# Fitting a helical minibinder to a STAS domain

A surface that mixes hydrocarbon, charge and exposed backbone poses a problem of recognition: a partner must cover the oily groups without stripping polar ones of their hydrogen bonds. This site, on a STAS domain-containing protein from an Anaerolineae bacterium, was such a surface. No assay was involved: every structure and outcome here was computed.

Target: MFKYHWDDEEKTVFRIIIRPPVIMGEVRDNLSPIYDMLDSVTHDVFVLVDVGNFMGLPPGIAGLAKDIMKNKRAHVPMHIIIGEGNSLKIGYNIVKLAAPRLAERMRIVSTDAEANTLIADYRKSHPPR

Starting binder: MLSKEEKEEILSKDLRPYYEAIKDNFGNSSKEELENFIKYIEKDDEEIAKKLRKVLEYIKKSGKSVKEFVKEIDNQ

Structure prediction before any mutation:
Amino acid sequence: MFKYHWDDEEKTVFRIIIRPPVIMGEVRDNLSPIYDMLDSVTHDVFVLVDVGNFMGLPPGIAGLAKDIMKNKRAHVPMHIIIGEGNSLKIGYNIVKLAAPRLAERMRIVSTDAEANTLIADYRKSHPPR
Amino acid sequence: MLSKEEKEEILSKDLRPYYEAIKDNFGNSSKEELENFIKYIEKDDEEIAKKLRKVLEYIKKSGKSVKEFVKEIDNQ
Repeated sequence: MFKYHWDDEEKTVFRIIIRPPVIMGEVRDNLSPIYDMLDSVTHDVFVLVDVGNFMGLPPGIAGLAKDIMKNKRAHVPMHIIIGEGNSLKIGYNIVKLAAPRLAERMRIVSTDAEANTLIADYRKSHPPR
Repeated sequence: MLSKEEKEEILSKDLRPYYEAIKDNFGNSSKEELENFIKYIEKDDEEIAKKLRKVLEYIKKSGKSVKEFVKEIDNQ
């Protein structure tokens, strides 16, 4: 299952929800619509990727990470992965090897509350211009 | 046993990121668990897998566990 939407009316938090089965073709097919939505605003956007209990690594993570890094948006300062599981740590290390500049913008947390704390902390240190 | 030159190669610009990934994620894992991960990565990115496998081959040559290998390399 792969779904996405804005969490707020001001379009500052963009949520992507991923649940098994993970079909990499579906993920890739939705990148262009997602970029169009991110490009519809010029202010900073926090991308939240909610993966739940990440029990396995689908094939194609390194390639996907390279594609996302190549298409990075300057107004997306942080990608917050919300999830649990040993495979998530391993997936993050694949991203660090394949797409180091994307990995620099990534954070991994277990809950929405932790994600909101990261967003709040970023906003305090980077007030809107 | 690894030579000084082999230890320096593991810590070289070319291999250090892959050594660090193994240390951070497989430092308490068996060599078999690490091998299985590398086989999985081969399906995703052959160049990443080649570099990881080169480090694994040094671990195998050392005769040490992954944990003991990391201790030896980091205490250089």

The 76-residue binder met two regions of the target: a helix bearing K89, I90, N93, I94, L97 and A98, and a loop from L57 to G60 that ran into a helix bearing I61, A62, G63 and K66. Each round edited the binder and compared the result with the best design so far.

## Round 1: N25L

N25, in the binder's second helix, lay against target N93 and hydrogen-bonded to it. With leucine there, the design was predicted to bind far more tightly, and the edit was kept. L25 touched target K89, I90 and N93, while binder D24 gained a salt bridge to K89 and a hydrogen bond to N93. Leucine probably covered nearby hydrocarbon better than the amide had, while N93 found another polar partner.

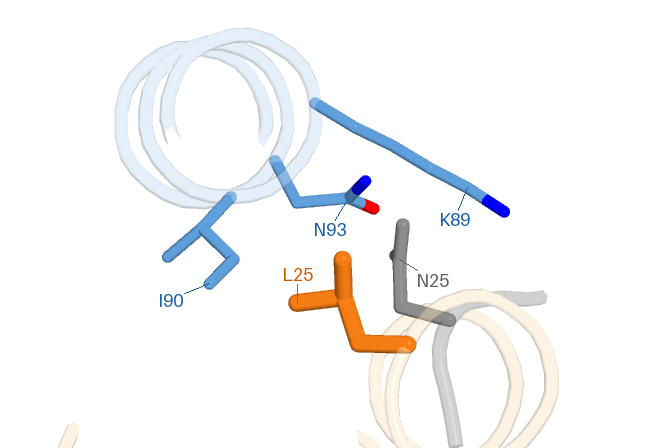
N25L beside target K89, I90 and N93, with the old side chain gray, the new one orange and target residues blue. The close-ups each come from a single predicted structure, whose polar contacts are dashed; the text goes by what most predictions agree on, which may be fewer bonds.

## Round 2: A21F/K31P/K64L

Binder A21, in the second helix, touched target L97; K31 in the third helix and K64 in a loop made no lasting target contact. The variant outperformed the best design so far in silico, and all three edits were carried forward. F21 spanned target N93, I94 and L97, although binder D24 lost its bonds to K89 and N93. P31 and L64 stayed off the interface, making the ring's wider coverage the likeliest, though unisolated, cause.

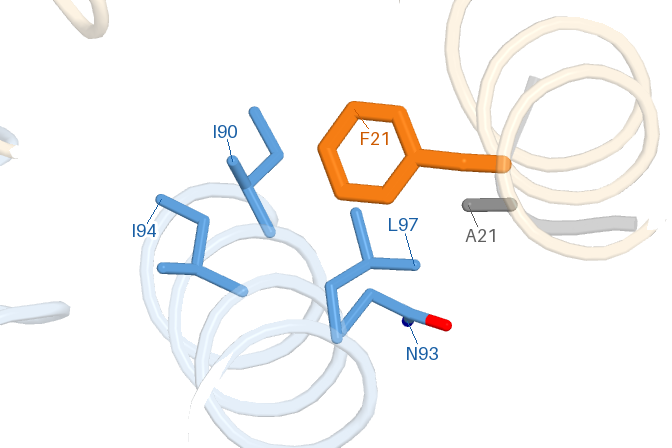
A21F beside target I90, N93, I94 and L97.

## Round 3: Y18F/L25F/D44Q

Binder Y18, in the second helix, rested on target L97, and L25 on K89, I90 and N93. D44, ending the third helix, hydrogen-bonded to the target backbone at G60, I61 and A62. The edits were expected to hurt greatly and were dropped. No reliable complex emerged. A carboxylate suits the free backbone NH groups at the start of a helix, which a longer, neutral glutamine may have served poorly.

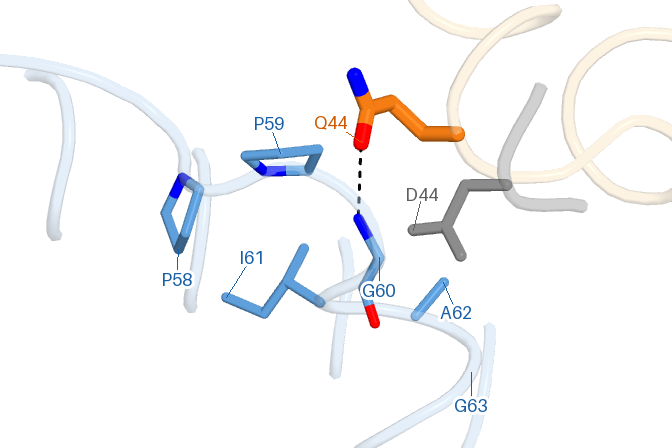
D44Q beside target residues P58 through G63.

## Round 4: S3T/L52F/E57K

Binder S3, in a loop, and L52 and E57, in the fourth helix, had no persistent target contacts. This combination was predicted to bind better and became the best design so far. F52 reached target L97, while T3 and K57 stayed clear and binder Y40 lost its hydrogen bond to the backbone of target L57. The larger ring plausibly helped enclose L97.

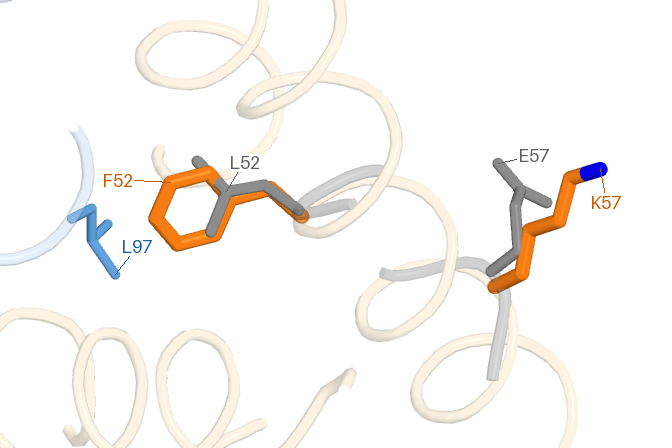
L52F and E57K, shown with target L97.

## Round 5: F21I

The binder's F21 ring covered target N93, I94 and L97. Isoleucine proved far inferior by the score, so phenylalanine stayed. I21 still touched N93 and L97 but missed I94, as binder F37 now did too, although Y40 gained contact with target P59. A shorter side chain, branched at its β-carbon, apparently disturbed the fit around I94.

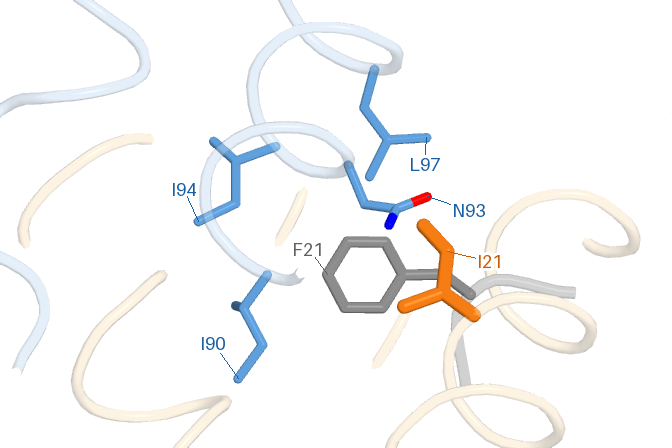
F21I beside target I90, N93, I94 and L97.

## Round 6: F21V/D44P/F52G

Binder F21 and F52 shared target L97, while D44 bonded to the backbone of I61, A62 and G63. The variant underperformed badly in silico and was discarded. Its placement on the target was uncertain. Losing two rings and a carboxylate could explain that, as could the strain that proline and glycine bring to helices.

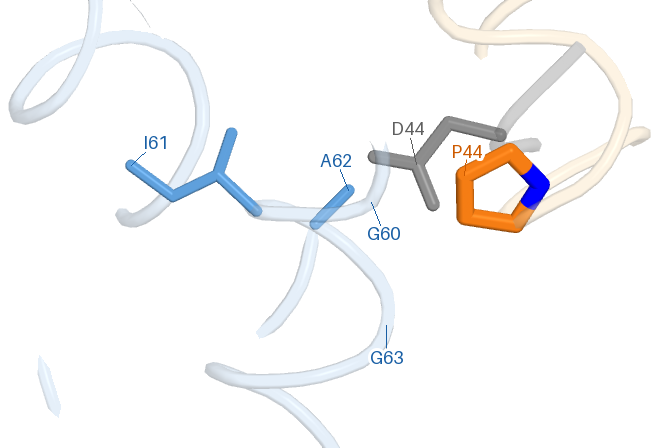
D44P beside target G60, I61, A62 and G63.

## Round 7: Y18L/L25N/Y40E

Binder Y18 touched target L97, and L25 touched I90 and N93. Y40, in the third helix, leaned on target L57 and hydrogen-bonded to the backbone of P58. Much weaker binding was predicted, and the edits were rejected. The complex could not be modelled reliably. Restoring asparagine undid the first round's edit, and glutamate probably suited L57 poorly.

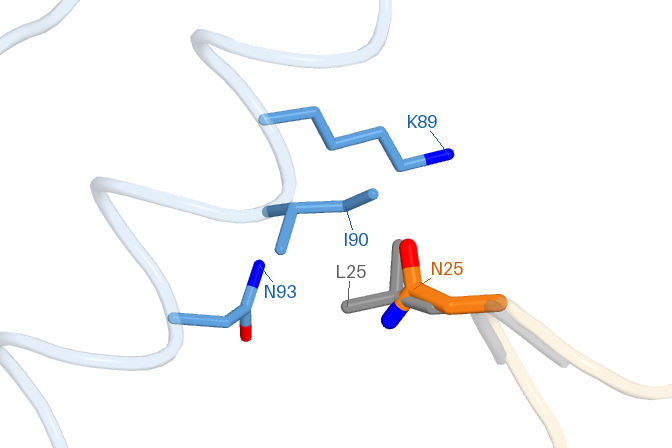
L25N, overlaid on the earlier design's pose, beside target K89, I90 and N93.

## Round 8: L25I/Y40L/I48M

Binder L25 met target I90 and N93, Y40 met L57 and P58, and I48, in the fourth helix, met L97 and A98. These edits were expected to hurt substantially and were not kept. I25 retained leucine's partners and added K89, and M48 retained isoleucine's, but L40 lost hold of the loop. That was the visible loss, though altered shapes elsewhere may also have mattered.

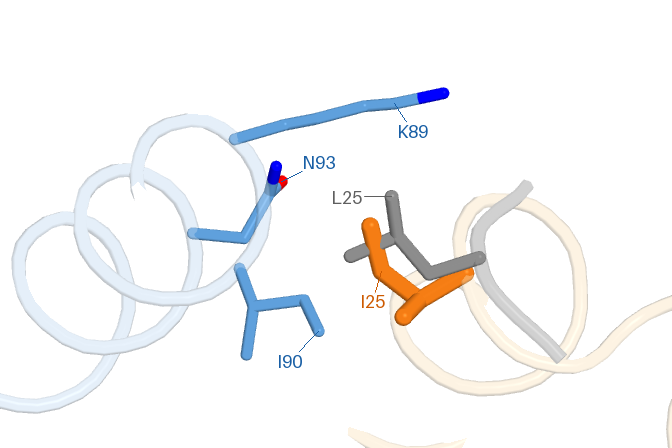
L25I beside target K89, I90 and N93.

## Round 9: Y40W/I41V/D44L

Along the binder's third helix, Y40 held the target loop, I41 touched I94, and D44 bonded to the backbone of I61 through G63. Far inferior by the score, the variant was set aside. It yielded no dependable binding geometry. Leucine cannot accept side-chain hydrogen bonds, and tryptophan may have crowded the loop.

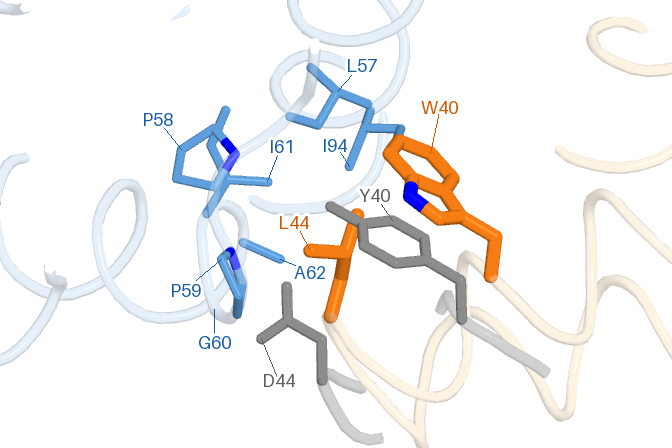
D44L and Y40W beside target L57 through A62, and I94.

## Round 10: F21V/L25R/F52A

Binder F21, L25 and F52 together covered the target helix from I90 to L97. The replacements were predicted to bind far worse and were abandoned. No trustworthy arrangement was found. Two rings had shrunk, and arginine brought positive charge near target K89, either of which could have been costly.

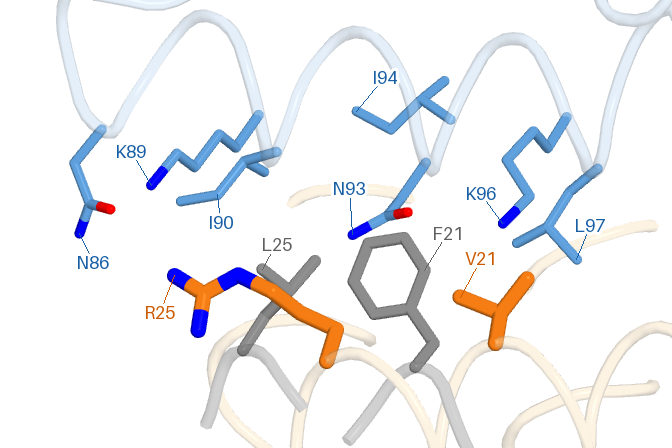
F21V and L25R beside target N86, K89, I90, N93, I94, K96 and L97.

## Round 11: Y40N

Binder Y40 offered both contact with target L57 and a hydrogen bond to the P58 backbone. Asparagine underperformed in silico, and tyrosine was retained. N40 made no sustained target contact. Its amide could donate a hydrogen bond, but was probably too short to reach the loop.

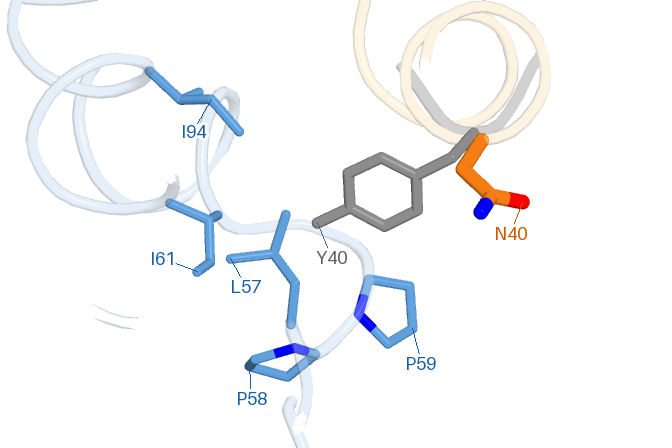
Y40N beside target L57, P58, P59, I61 and I94.

## Round 12: F37Y/I41P/F52Y

Binder F37, in the third helix, lay against target I90 and I94, while I41 touched I94 and F52 touched L97. The trio was expected to hurt severely and was dropped. The modelled complex was unreliable. Proline may have broken the helix, or the added hydroxyls may have lacked partners among nonpolar neighbors.

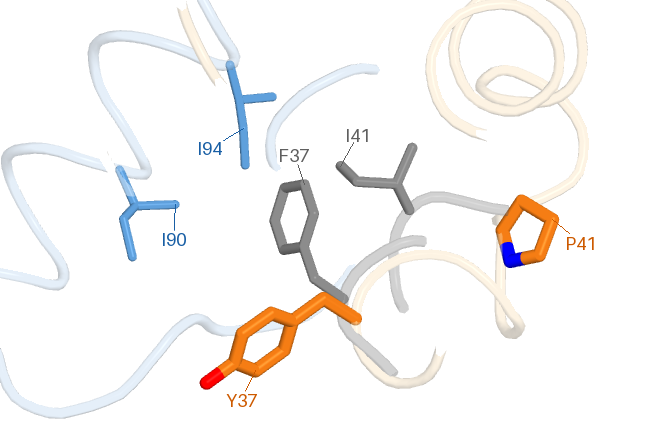
F37Y and I41P, overlaid on the earlier design's pose, beside target I90 and I94.

## Round 13: L25V

Binder L25 rested against target I90 and N93. With valine, the design was predicted to bind much more weakly, so leucine remained. V25 touched the same residues, so the contacts did not explain the result. Valine's shorter reach or lower helix propensity might.

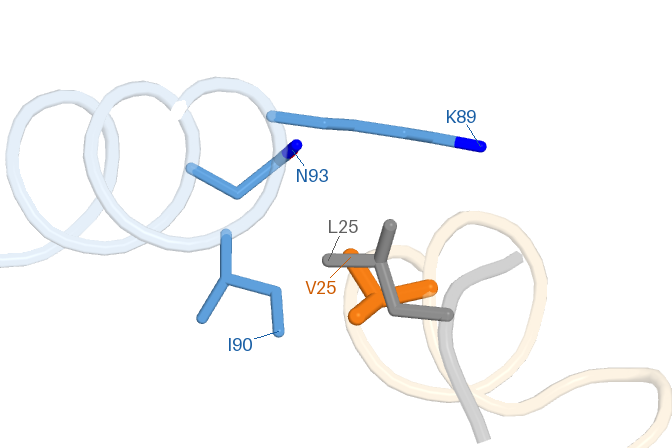
L25V beside target K89, I90 and N93.

## Round 14: Y18K/L25N/Y40L

Binder Y18 and L25 held the target helix at L97, I90 and N93, while Y40 held the loop. The variant fell far below the best design so far in silico and was rejected. Its position on the target remained unresolved, perhaps because both regions lost nonpolar cover at once.

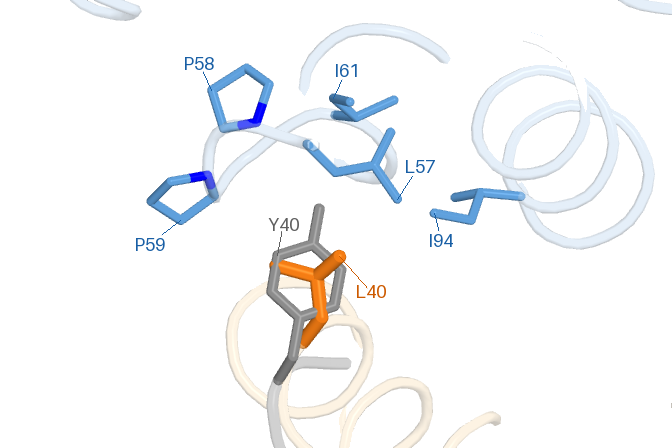
Y40L beside target L57, P58, P59, I61 and I94.

## Round 15: F21Y/L25V/D45L

Binder F21 and L25 flanked target N93, and D45, in a loop, formed a salt bridge with target K66. Predicted binding was far worse, and no edit was kept. No credible complex was obtained. Valine alone had already caused a large decline, so the effects of the added hydroxyl and the removed charge were unclear.

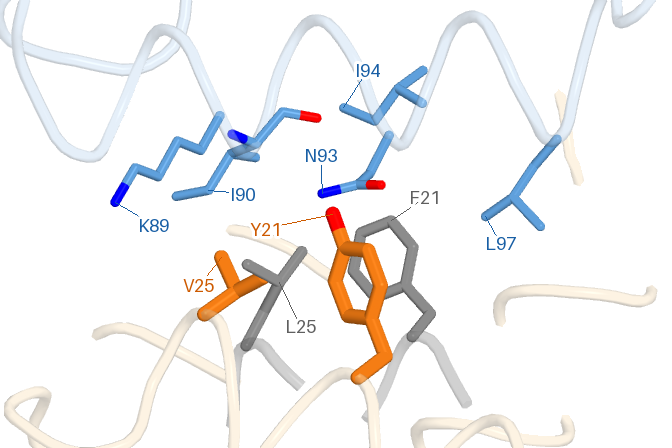
F21Y and L25V beside target K89, I90, N93, I94 and L97.

## Round 16: F52L

Binder F52 touched target L97. Reverting to leucine was inferior by the score, and the ring stayed. L52 no longer reached the target. This isolated one edit from round 4 and supported the inference that phenylalanine's reach had contributed there.

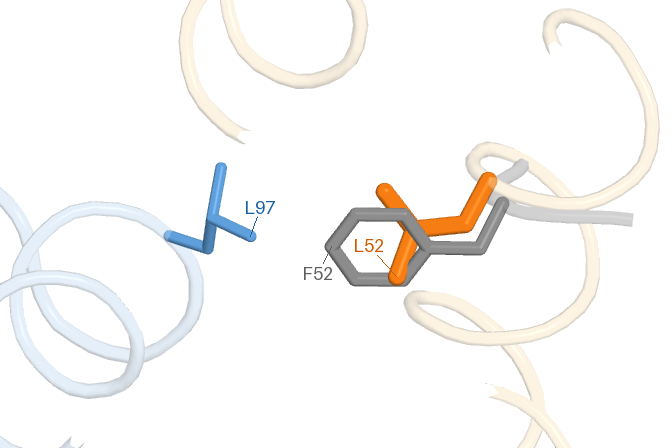
F52L beside target L97.

## Round 17: F21K/D45E/I48Q

Binder F21 and I48 both bordered target L97, and D45 paired with K66. The variant underperformed by a wide margin in silico and was discarded. Its binding mode was uncertain. Glutamate preserved the charge, so the two polar side chains beside L97 were the likelier cause.

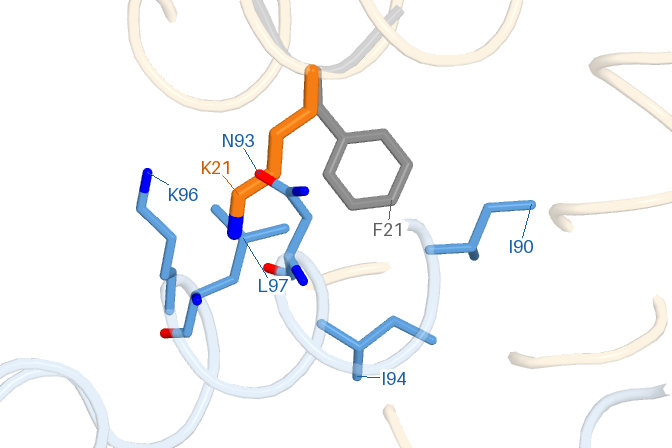
F21K, overlaid on the earlier design's pose, beside target I90, N93, I94, K96 and L97.

## Round 18: F21A/D24E/Y40F

Binder F21 covered target N93, I94 and L97, D24 had no stable contact, and Y40 engaged L57 and P58. The edits were expected to hurt and were not adopted. A21 only grazed N93 and L97, and F40 kept L57 but lost the hydrogen bond. E24 formed a salt bridge with target K96, and binder D44 traded its G63 bond for one to G60. The decline was milder than with F21I, suggesting that the salt bridge compensated or that alanine fitted the helix better than isoleucine.

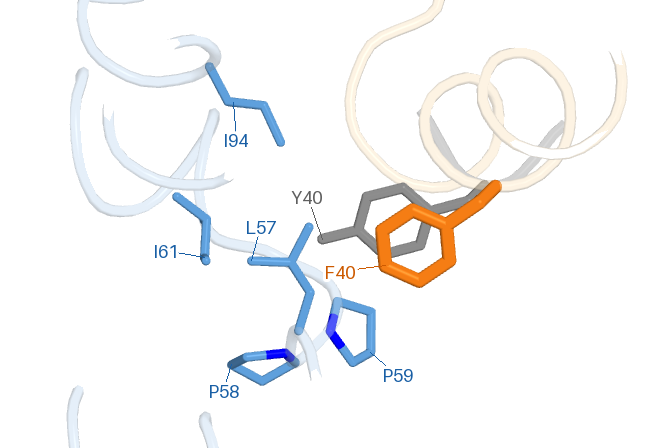
Y40F beside target L57, P58, P59, I61 and I94.

## Round 19: Y40K

Binder Y40 again supplied its contacts with target L57 and P58. The lysine variant was predicted to bind more weakly and was dropped. K40 found no lasting partner. Length and a hydrogen-bond donor apparently could not replace a rigid ring with a well-placed hydroxyl.

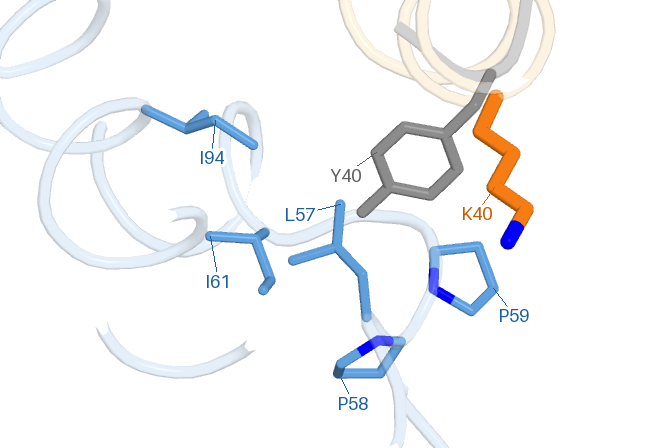
Y40K beside target L57, P58, P59, I61 and I94.

## The resulting design

The best design overall came from round 4 and carried S3T/A21F/N25L/K31P/L52F/E57K/K64L. It was predicted to bind far better than the starting design, with a confidently modelled interface.

Final binder: MLTKEEKEEILSKDLRPYYEFIKDLFGNSSPEELENFIKYIEKDDEEIAKKFRKVLKYIKKSGLSVKEFVKEIDNQ

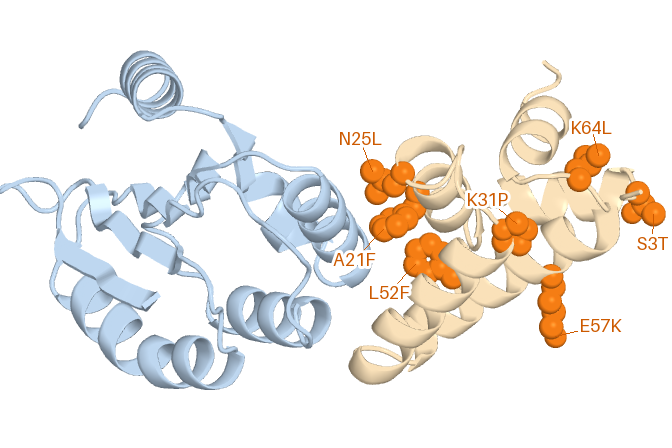
The final complex, with the target pale blue, the binder pale orange and side chains that differ from the start as orange spheres.

## What this target wants

The predictions favor broad nonpolar cover of target I90, I94 and L97. Single edits supported leucine at binder position 25, against I90 and N93, and phenylalanine at 21 and 52, around L97. Binder Y18, F37, I41 and I48 completed that surface, though they were changed only in combinations.

At the target loop, the predictions favor binder Y40, with its ring on L57 and its hydrogen bond to the P58 backbone. Binder D44, facing the backbone of I61 through G63, and D45, paired with K66, appeared well matched, but neither was tested alone.

The predictions disfavor short or β-branched side chains at 21 and 25, a smaller residue at 52, and asparagine or lysine at 40. Less certainly, they argue against polar groups on the nonpolar patch and proline within the contacting helices. Hydrophobicity alone was not enough: the modelled interface also depended on shape and reach.